Editing a minibinder against Brettanomyces DEKNAAC104042

A histidine, able both to hydrogen-bond and to offer a flat ring for packing, sits among the strands that form this site on the Brettanomyces protein DEKNAAC104042. A 66-residue helical minibinder lays its first helix across those strands. All structures here are computed, and each change in binding is a prediction rather than a measurement.

Target sequence (possibly one domain of the protein): MPFTTTLATTIVPDFQILLTVPTNSDAHTIPITLHVSKEGANTKLGAYVYSIVDTRRSERTVYQSLLNNSDEESVDLAKKLGTLVSRRYSVPSYVSVSGEVGIEEYLPMSREVIRVIEEQGMS

Starting binder: GLKFEDYGARAQAIILSFFAYASYYPPYRENPEELKRELKRYLNEQKEKFPELAPAFDAYIAEVDQ

Backbone model:
């Protein structure tokens, strides 16, 4: 497969991160998929957001589509993470957030997401 | 059989990640039979990584083979 799937469990914050990244990030723009769940039984995908960035303009505008609805905070978190990933790596992203995850978790979660992505060789 | 909505979030996410990727990979888009073969190979590999998800992946593979 031209991408790898990785599961990372963070201790602080208490998340599971399921990440798919391209094995070759050269000339082809291959999406990153990111699925975040908080500890506890959650059997539903939750919020699911598609993000793309316009790299042809200096504003680097991010355009987003909500592919699966959920509670407002999970949707906001999926949008924030999608913006972060697509902006930082200049790739499309698919982000889901499962479980009861509040917006206050964004900063610690974003740090863990970046760490896990960069451990897979993306920069 | 077991419906997609009952697979659980992690299995759903793994399946959706394949199709998110396939939309950016012309050989998979241009050949439906190759797409189907690669999907099945991918899910069989994921069963090795995530053996607890095998019932969901087996159900999906069986549905695709119909």
């Amino acid at each position: 497969m031209p991408f790898t799937t990785t599961l990372a469990t963070t201790i602080v914050p208490d998340f599971q991160i399921l990440l798919t990244v391209p094995t070759n990030s050269d000339a082809h723009t291959i999406p990153i998929t990111l699925h975040v769940s908080k500890e506890g039984a959650n059997t539903k995908l939750g919020a699911y957001v598609y993000s793309i960035v316009d790299t042809r303009r200096s504003e680097r505008t991010v355009y987003q589509s909500l592919l699966n609805n959920s509670d407002e905070e999970s949707v906001d978190l999926a949008k924030k993470l999608g913006t972060l990933v697509s902006r930082r790596y200049s790739v499309p992203s698919y982000v889901s957030v499962s479980g009861e995850v509040g917006i206050e978790e964004y900063l610690p979660m974003s740090r863990e997401v970046i760490r896990v992505i960069e451990e897979q060789g993306m920069s | 059989g077991l419906k997609f909505e009952d697979y659980g979030a992690r299995a759903q996410a793994i399946i959706l990640s394949f199709f998110a990727y396939a939309s950016y990979y012309p050989p998979y888009r241009e050949n439906p039979e190759e797409l189907k073969r690669e999907l099945k190979r991918y899910l069989n590999e994921q069963k090795e990584k995530f053996p607890e998800l095998a019932p969901a992946f087996d159900a999906y593979i069986a549905e695709v083979d119909q």

Each design edits the binder and is compared with the current lead, which at first is the starting sequence.

1. Q: Is the L16F design predicted to be a poorer binder than the current lead? A: Yes, a poorer binder. In the first helix, L16 rests against target L45 and Y48, and phenylalanine reaches the same partners. The rigid ring finds nothing new and probably fits this spot less well than a flexible leucine.

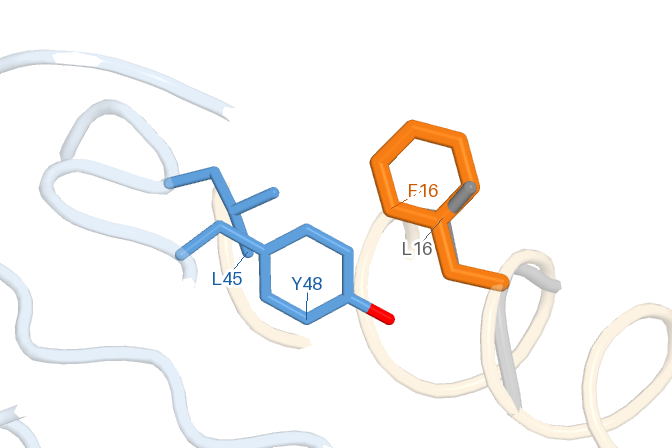
L16F beside target L45 and Y48, with the old side chain gray, the new one orange and the target's residues blue. Only one of the repeated predictions is pictured each time, with dashes for its possible hydrogen bonds; a bond that most other predictions lack is treated as absent in the text.

2. Q: Tighter or looser predicted binding after Y42I? A: Looser. From the third helix, Y42 covers target M1 and F3, while isoleucine reaches only M1. Binder A9 also loses touch with target K44. Giving up the contact with the F3 ring is a plausible cost.

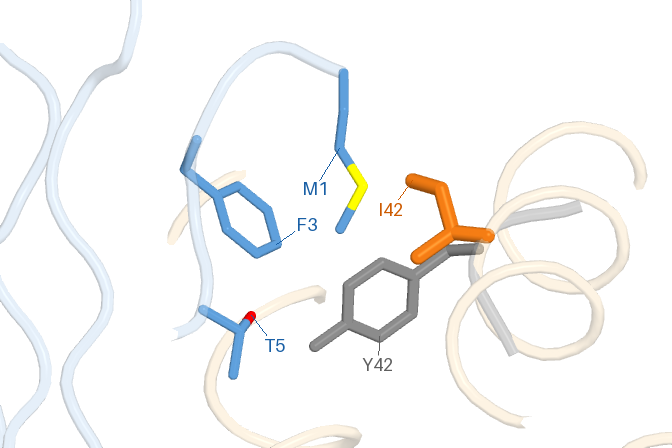
Y42I with target M1, F3 and T5.

3. Q: Is this binder improved by G8A? A: It appears not; predicted binding is about the same. This loop position only grazes target T43, with or without a methyl group. Elsewhere, binder Y42 gains a hydrogen bond to target T5 and binder F50 meets target L18, to no evident benefit. The edit is not kept.

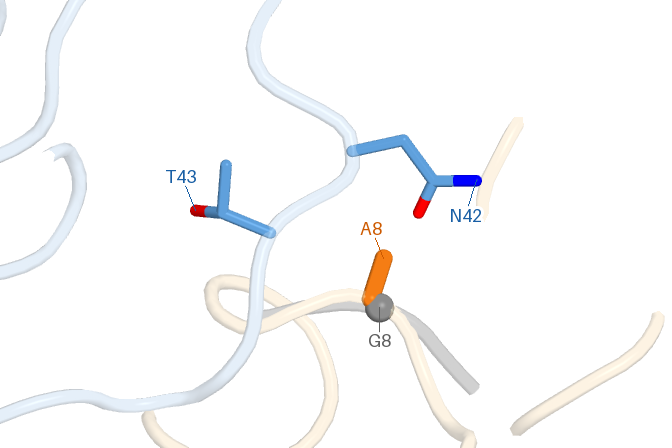
G8A near target N42 and T43.

4. Q: Does F18W make a poorer binder than the current lead? A: No, the prediction is an equivalent binder. F18, in the first helix, leans on target M1, whereas tryptophan leans on target F3. Exchanging one hydrophobic partner for another seems an even trade, and phenylalanine stays.

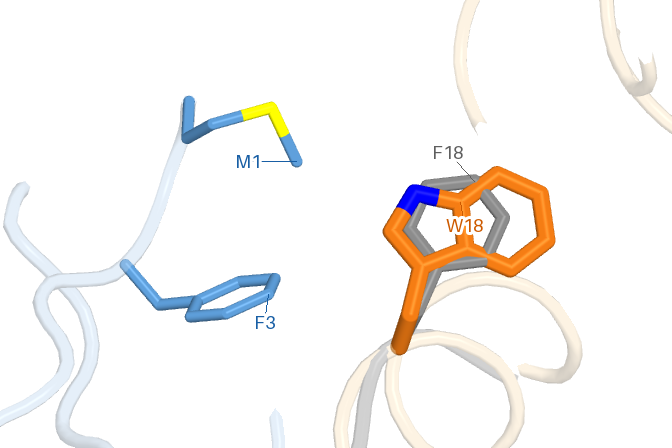
F18W with target M1 and F3.

5. Q: Is binding expected to be tighter or looser after A20Q? A: Much looser. A20 sets its methyl group from the first helix against target Y94. With glutamine, the binder cannot be placed reliably, so there are no new contacts to interpret. A long side chain may simply lack room here.

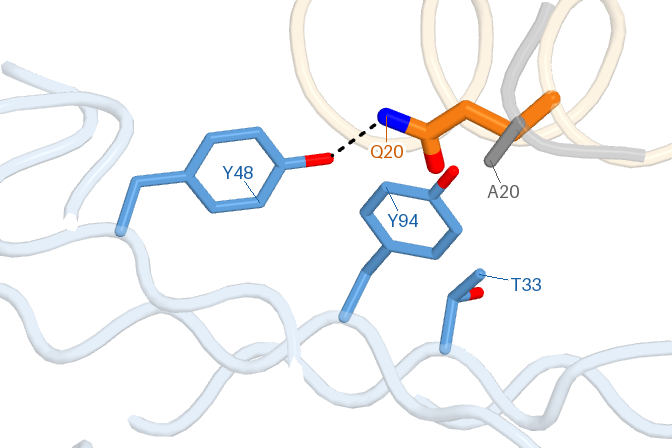
A20Q with target T33, Y48 and Y94.

6. Q: Is this binder improved by A9I+Y42T? A: It appears so; predicted binding strengthens. In the first helix, A9 touches target K44 and shares a backbone hydrogen bond with target T43. Isoleucine instead packs against target S37 and L45, plausibly filling space that alanine leaves empty. T42 keeps tyrosine's partners, target M1 and F3, and binder A13, I14 and Y21 gain contacts. This comparison cannot divide the credit, and both edits enter the current lead.

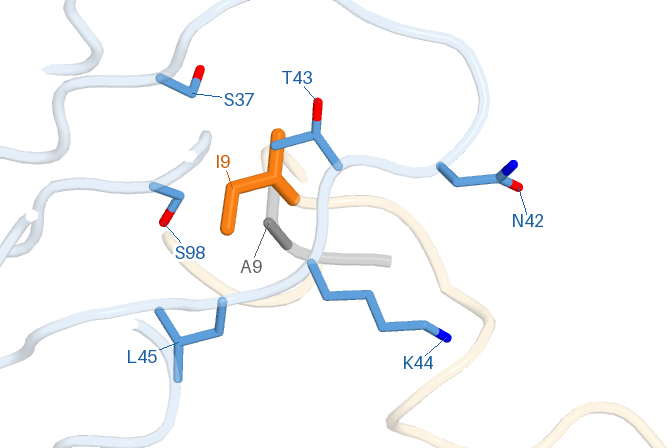
A9I with target S37, T43, K44, L45 and S98.

7. Q: Is the R10I design a poorer binder than the current lead? A: No, it is predicted to be a better one. R10, in the first helix, lies on target L7 and L18. Isoleucine keeps both and adds target Q16, while binder I9 reaches target S98. A patch of leucines probably suits a compact hydrocarbon better than a long, charged side chain. R10I is carried forward.

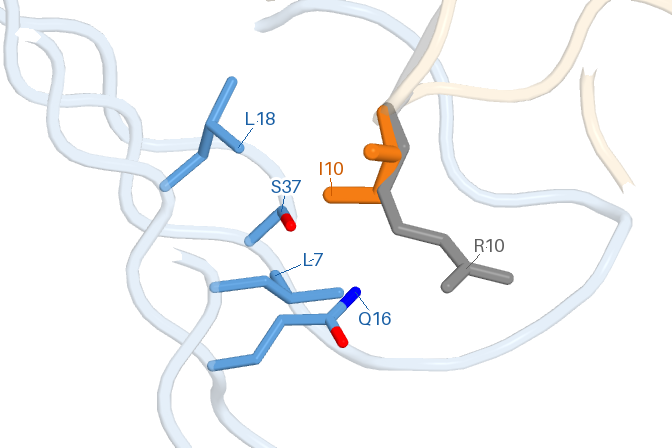
R10I with target L7, Q16 and L18.

8. Q: Tighter or looser predicted binding after Y21W+F50A? A: Looser. Tryptophan retains Y21's contacts with target P2, F3 and I30, spreads onto V21, P22 and P31, and hydrogen-bonds to T20. In the binder's loop, however, alanine gives up F50's hold on target T5 and L7, and neighbouring K49 loses its hydrogen bond to the T5 backbone. That loss may outweigh the gains, though neither edit is tested alone.

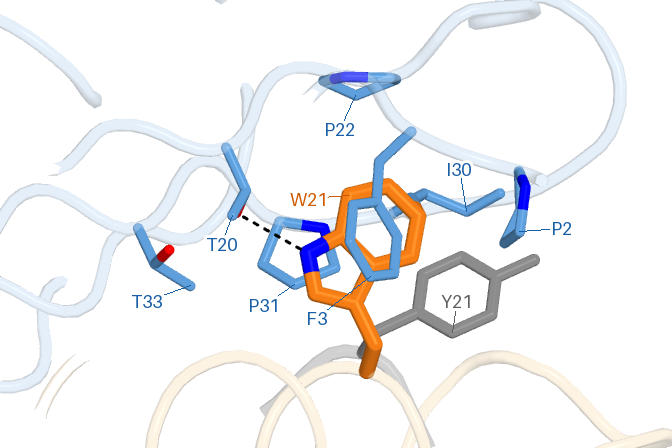
Y21W with target P2, F3, T20, P22, I30 and P31.

9. Q: Is this binder improved by F18Y? A: It appears not; predicted binding worsens sharply. Both rings sit against target F3, and binder I10 slips off target L18. The contacts hardly explain so large a drop. Since tryptophan is tolerated in the starting design, size is an unlikely cause; the hydroxyl may be stranded in hydrophobic surroundings.

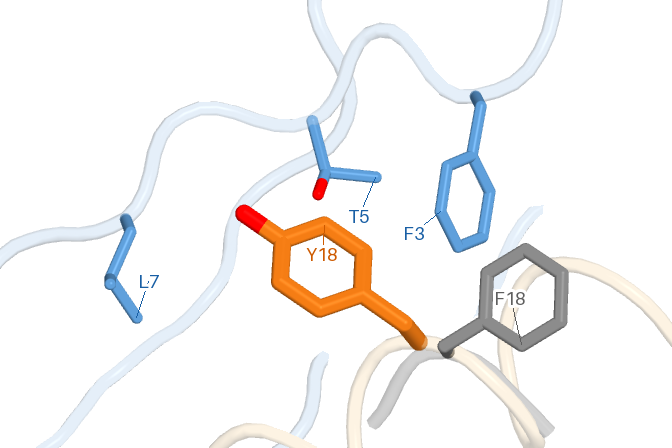
F18Y with target F3, T5 and L7.

10. Q: Is the Y21Q design expected to bind more poorly than the current lead? A: No, it is a better binder in the prediction. Y21, in the first helix, packs against target P2, F3 and I30. Glutamine touches target M1 and F3 and hydrogen-bonds to T20 and the backbone of P31. Binder Y25 takes over the contact with I30, and binder A22 meets M1. A slim amide seems to satisfy polar groups while letting its neighbours close in. Y21Q joins the current lead.

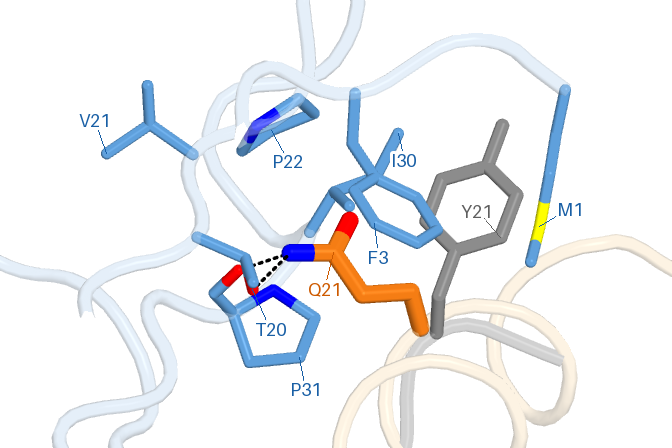
Y21Q with target M1, F3, T20, I30 and P31.

11. Q: Tighter or looser after A20F? A: Far looser, by prediction. Where alanine meets only target Y94, the ring also reaches T33, Y48 and L67. Further along the helix, binder I9 loses target S37 and S98, and binder I10 loses target Q16. The added bulk probably pushes the helix out of its seat, which also fits the glutamine result.

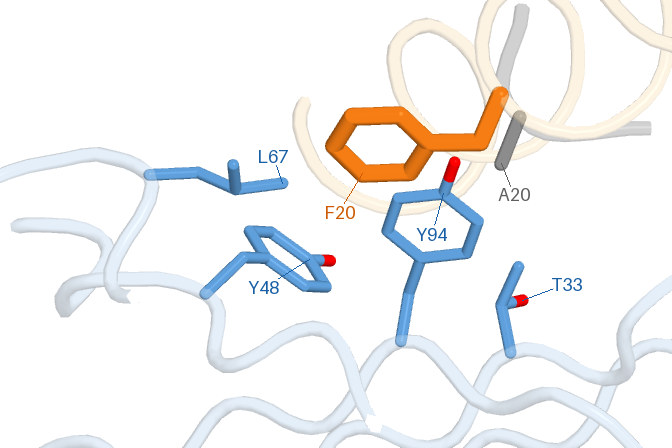
A20F with target T33, Y48, L67 and Y94.

12. Q: Is this binder improved by A20F+F50M? A: It appears not; predicted binding is much weaker. The pair replaces the methyl group facing target Y94 and the ring lying on target T5 and L7. No trustworthy arrangement of the complex emerges. Since A20F is damaging alone, this design says little about methionine.

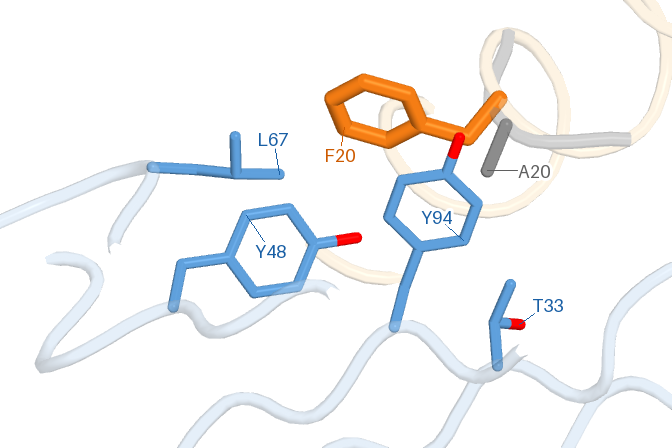
A20F, from the A20F+F50M design, with target T33, Y48, L67 and Y94.

13. Q: Does F50M alone make a poorer binder than the current lead? A: Yes, a far poorer one is predicted. Methionine keeps target L7 but lets go of T5. Binder I10, I14 and S17 also lose contacts with target L18, T5 and T20, respectively. A broad ring may bridge this strand better than a flexible chain can, consistent with the setback in the design containing F50A.

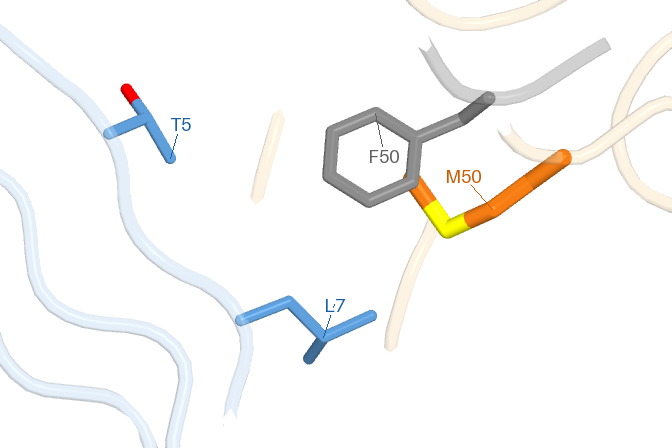
F50M with target T5 and L7.

14. Q: Tighter or looser modelled binding after A13Y? A: Much looser. A13, in the first helix, sits against target H35, the histidine on the strands. Tyrosine extends to target residues including L18, T20 and T33, hydrogen-bonding to each, while binder I9 loses target S37, L45 and S98. So many contacts probably signal crowding, with the ring wedged where the helix needs to lie close.

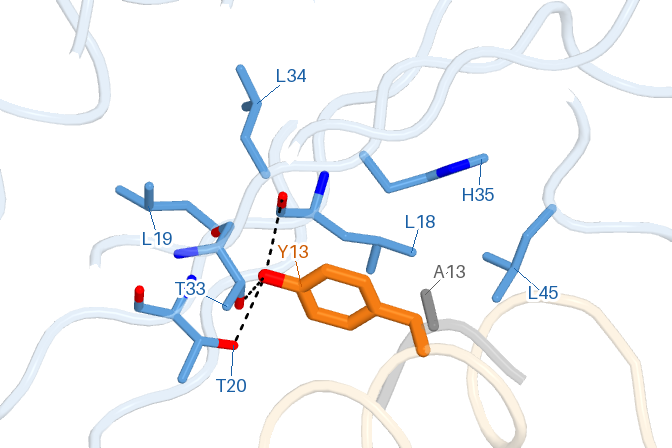
A13Y with target L18, T20, T33 and H35.

15. Q: Is this binder improved by A20F+T42Y? A: It appears not; predicted binding worsens. F20 again reaches beyond target Y94 to T33, Y48 and L67, and binder I9 again loses target S37 and S98. Y42 keeps threonine's contact with target F3, adds M1 and hydrogen-bonds to T5. The drop is milder than with A20F alone, so tyrosine may partly compensate.

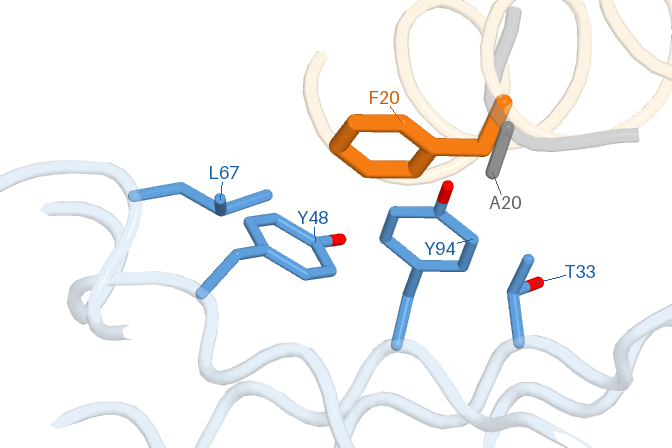
A20F, from the A20F+T42Y design, with target T33, Y48, L67 and Y94.

16. Q: Is the design with only T42Y a poorer binder than the current lead? A: No, it is predicted to be equivalent. Both residues touch target F3, and tyrosine adds a hydrogen bond to target T5. Binder I10, I14 and S17 lose the same contacts as with F50M, so those losses alone need not be costly. Threonine stays, but this neutral reversal suggests that A9I supplies most of the gain in design 6.

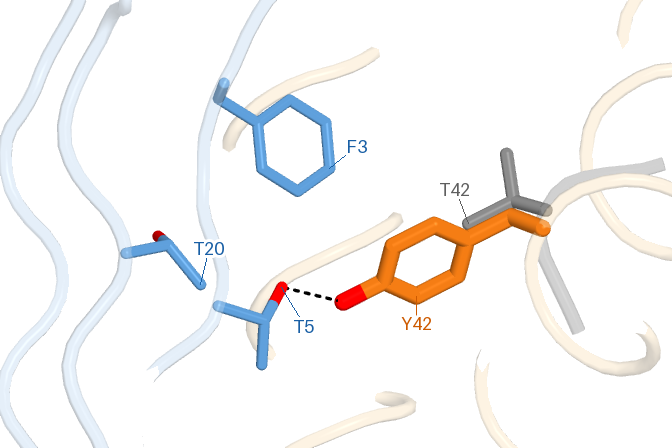
T42Y with target F3, T5 and T20.

17. Q: Is binding predicted to be tighter or looser after S17A? A: Far looser. From the first helix, S17 hydrogen-bonds to target T33 and H35. Alanine still packs against target T20 and T33 and adds F3, but it can form neither bond. Binder I10 also comes away from target L7, Q16 and L18. The hydroxyl likely holds the helix in register on the strands.

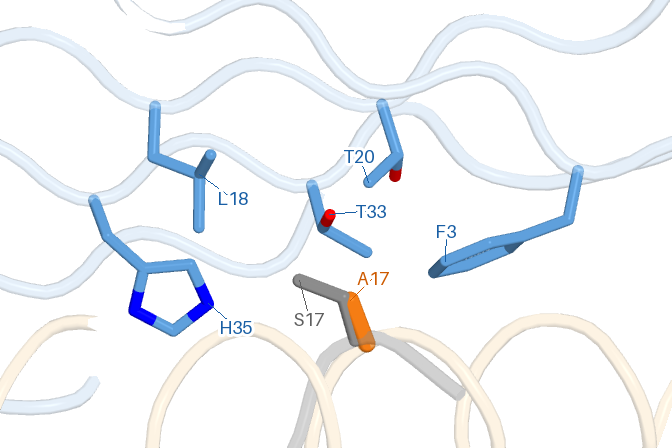
S17A with target F3, T20, T33 and H35.

18. Q: Is this binder improved by S23F? A: It appears not; predicted binding falls steeply. S23, late in the first helix, only brushes target Y94, and phenylalanine finds no lasting partner. Distant binder I10 loses target L7, Q16 and L18. This hints at a shifted helix, but the local contacts do not explain why.

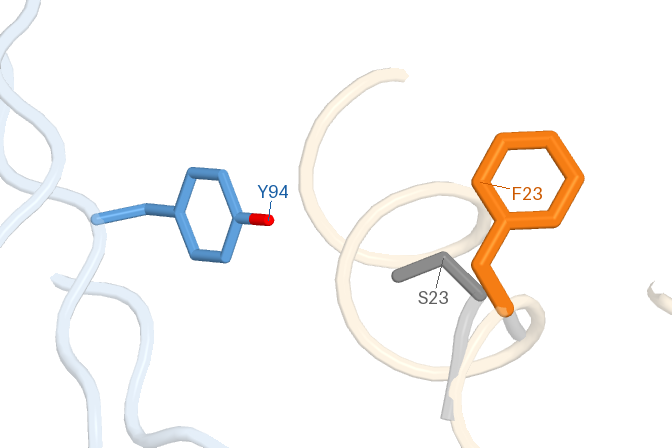
S23F near target Y94.

The best design overall is design 10, which carries A9I+R10I+Y21Q+Y42T. It is predicted to bind far better than the starting binder, with a confidently modelled interface.

Final binder: GLKFEDYGIIAQAIILSFFAQASYYPPYRENPEELKRELKRTLNEQKEKFPELAPAFDAYIAEVDQ

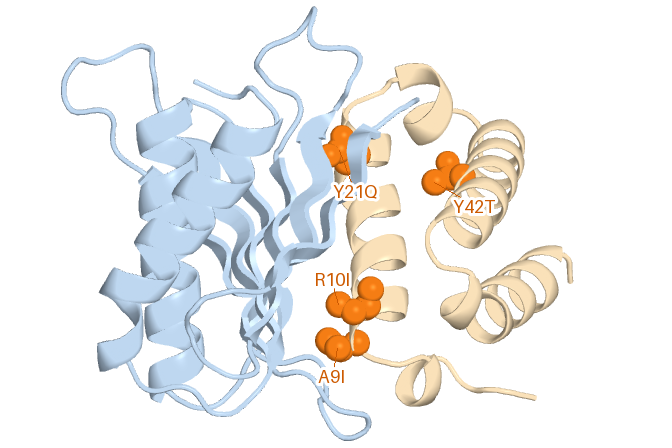
The final complex, with the target pale blue, the binder pale orange and the side chains that differ from the start shown as orange spheres.

The predictions favor a first helix lying close to the target's strands, with branched hydrophobic residues at its start: I9 against target S37, L45 and S98, and I10 against target L7, Q16 and L18. They favor alanine at binder positions 13 and 20, facing target H35 and Y94, and leucine at 16, against target L45 and Y48. The preferred polar anchors are binder S17, bonded to target T33 and H35, and binder Q21, bonded to target T20 and the P31 backbone.

Along the target's opening residues, the predictions favor phenylalanine at binder position 50, covering T5 and L7, and phenylalanine or perhaps tryptophan at 18, beside M1 and F3. Binder position 42 accepts threonine or tyrosine, both of which reach target F3.

They weigh against bulk at binder positions 13, 20 and 23, phenylalanine at 16, tyrosine at 18, isoleucine at 42, and removing either the S17 hydroxyl or the F50 ring. Extra contacts appear to help only when the helix can keep its seat.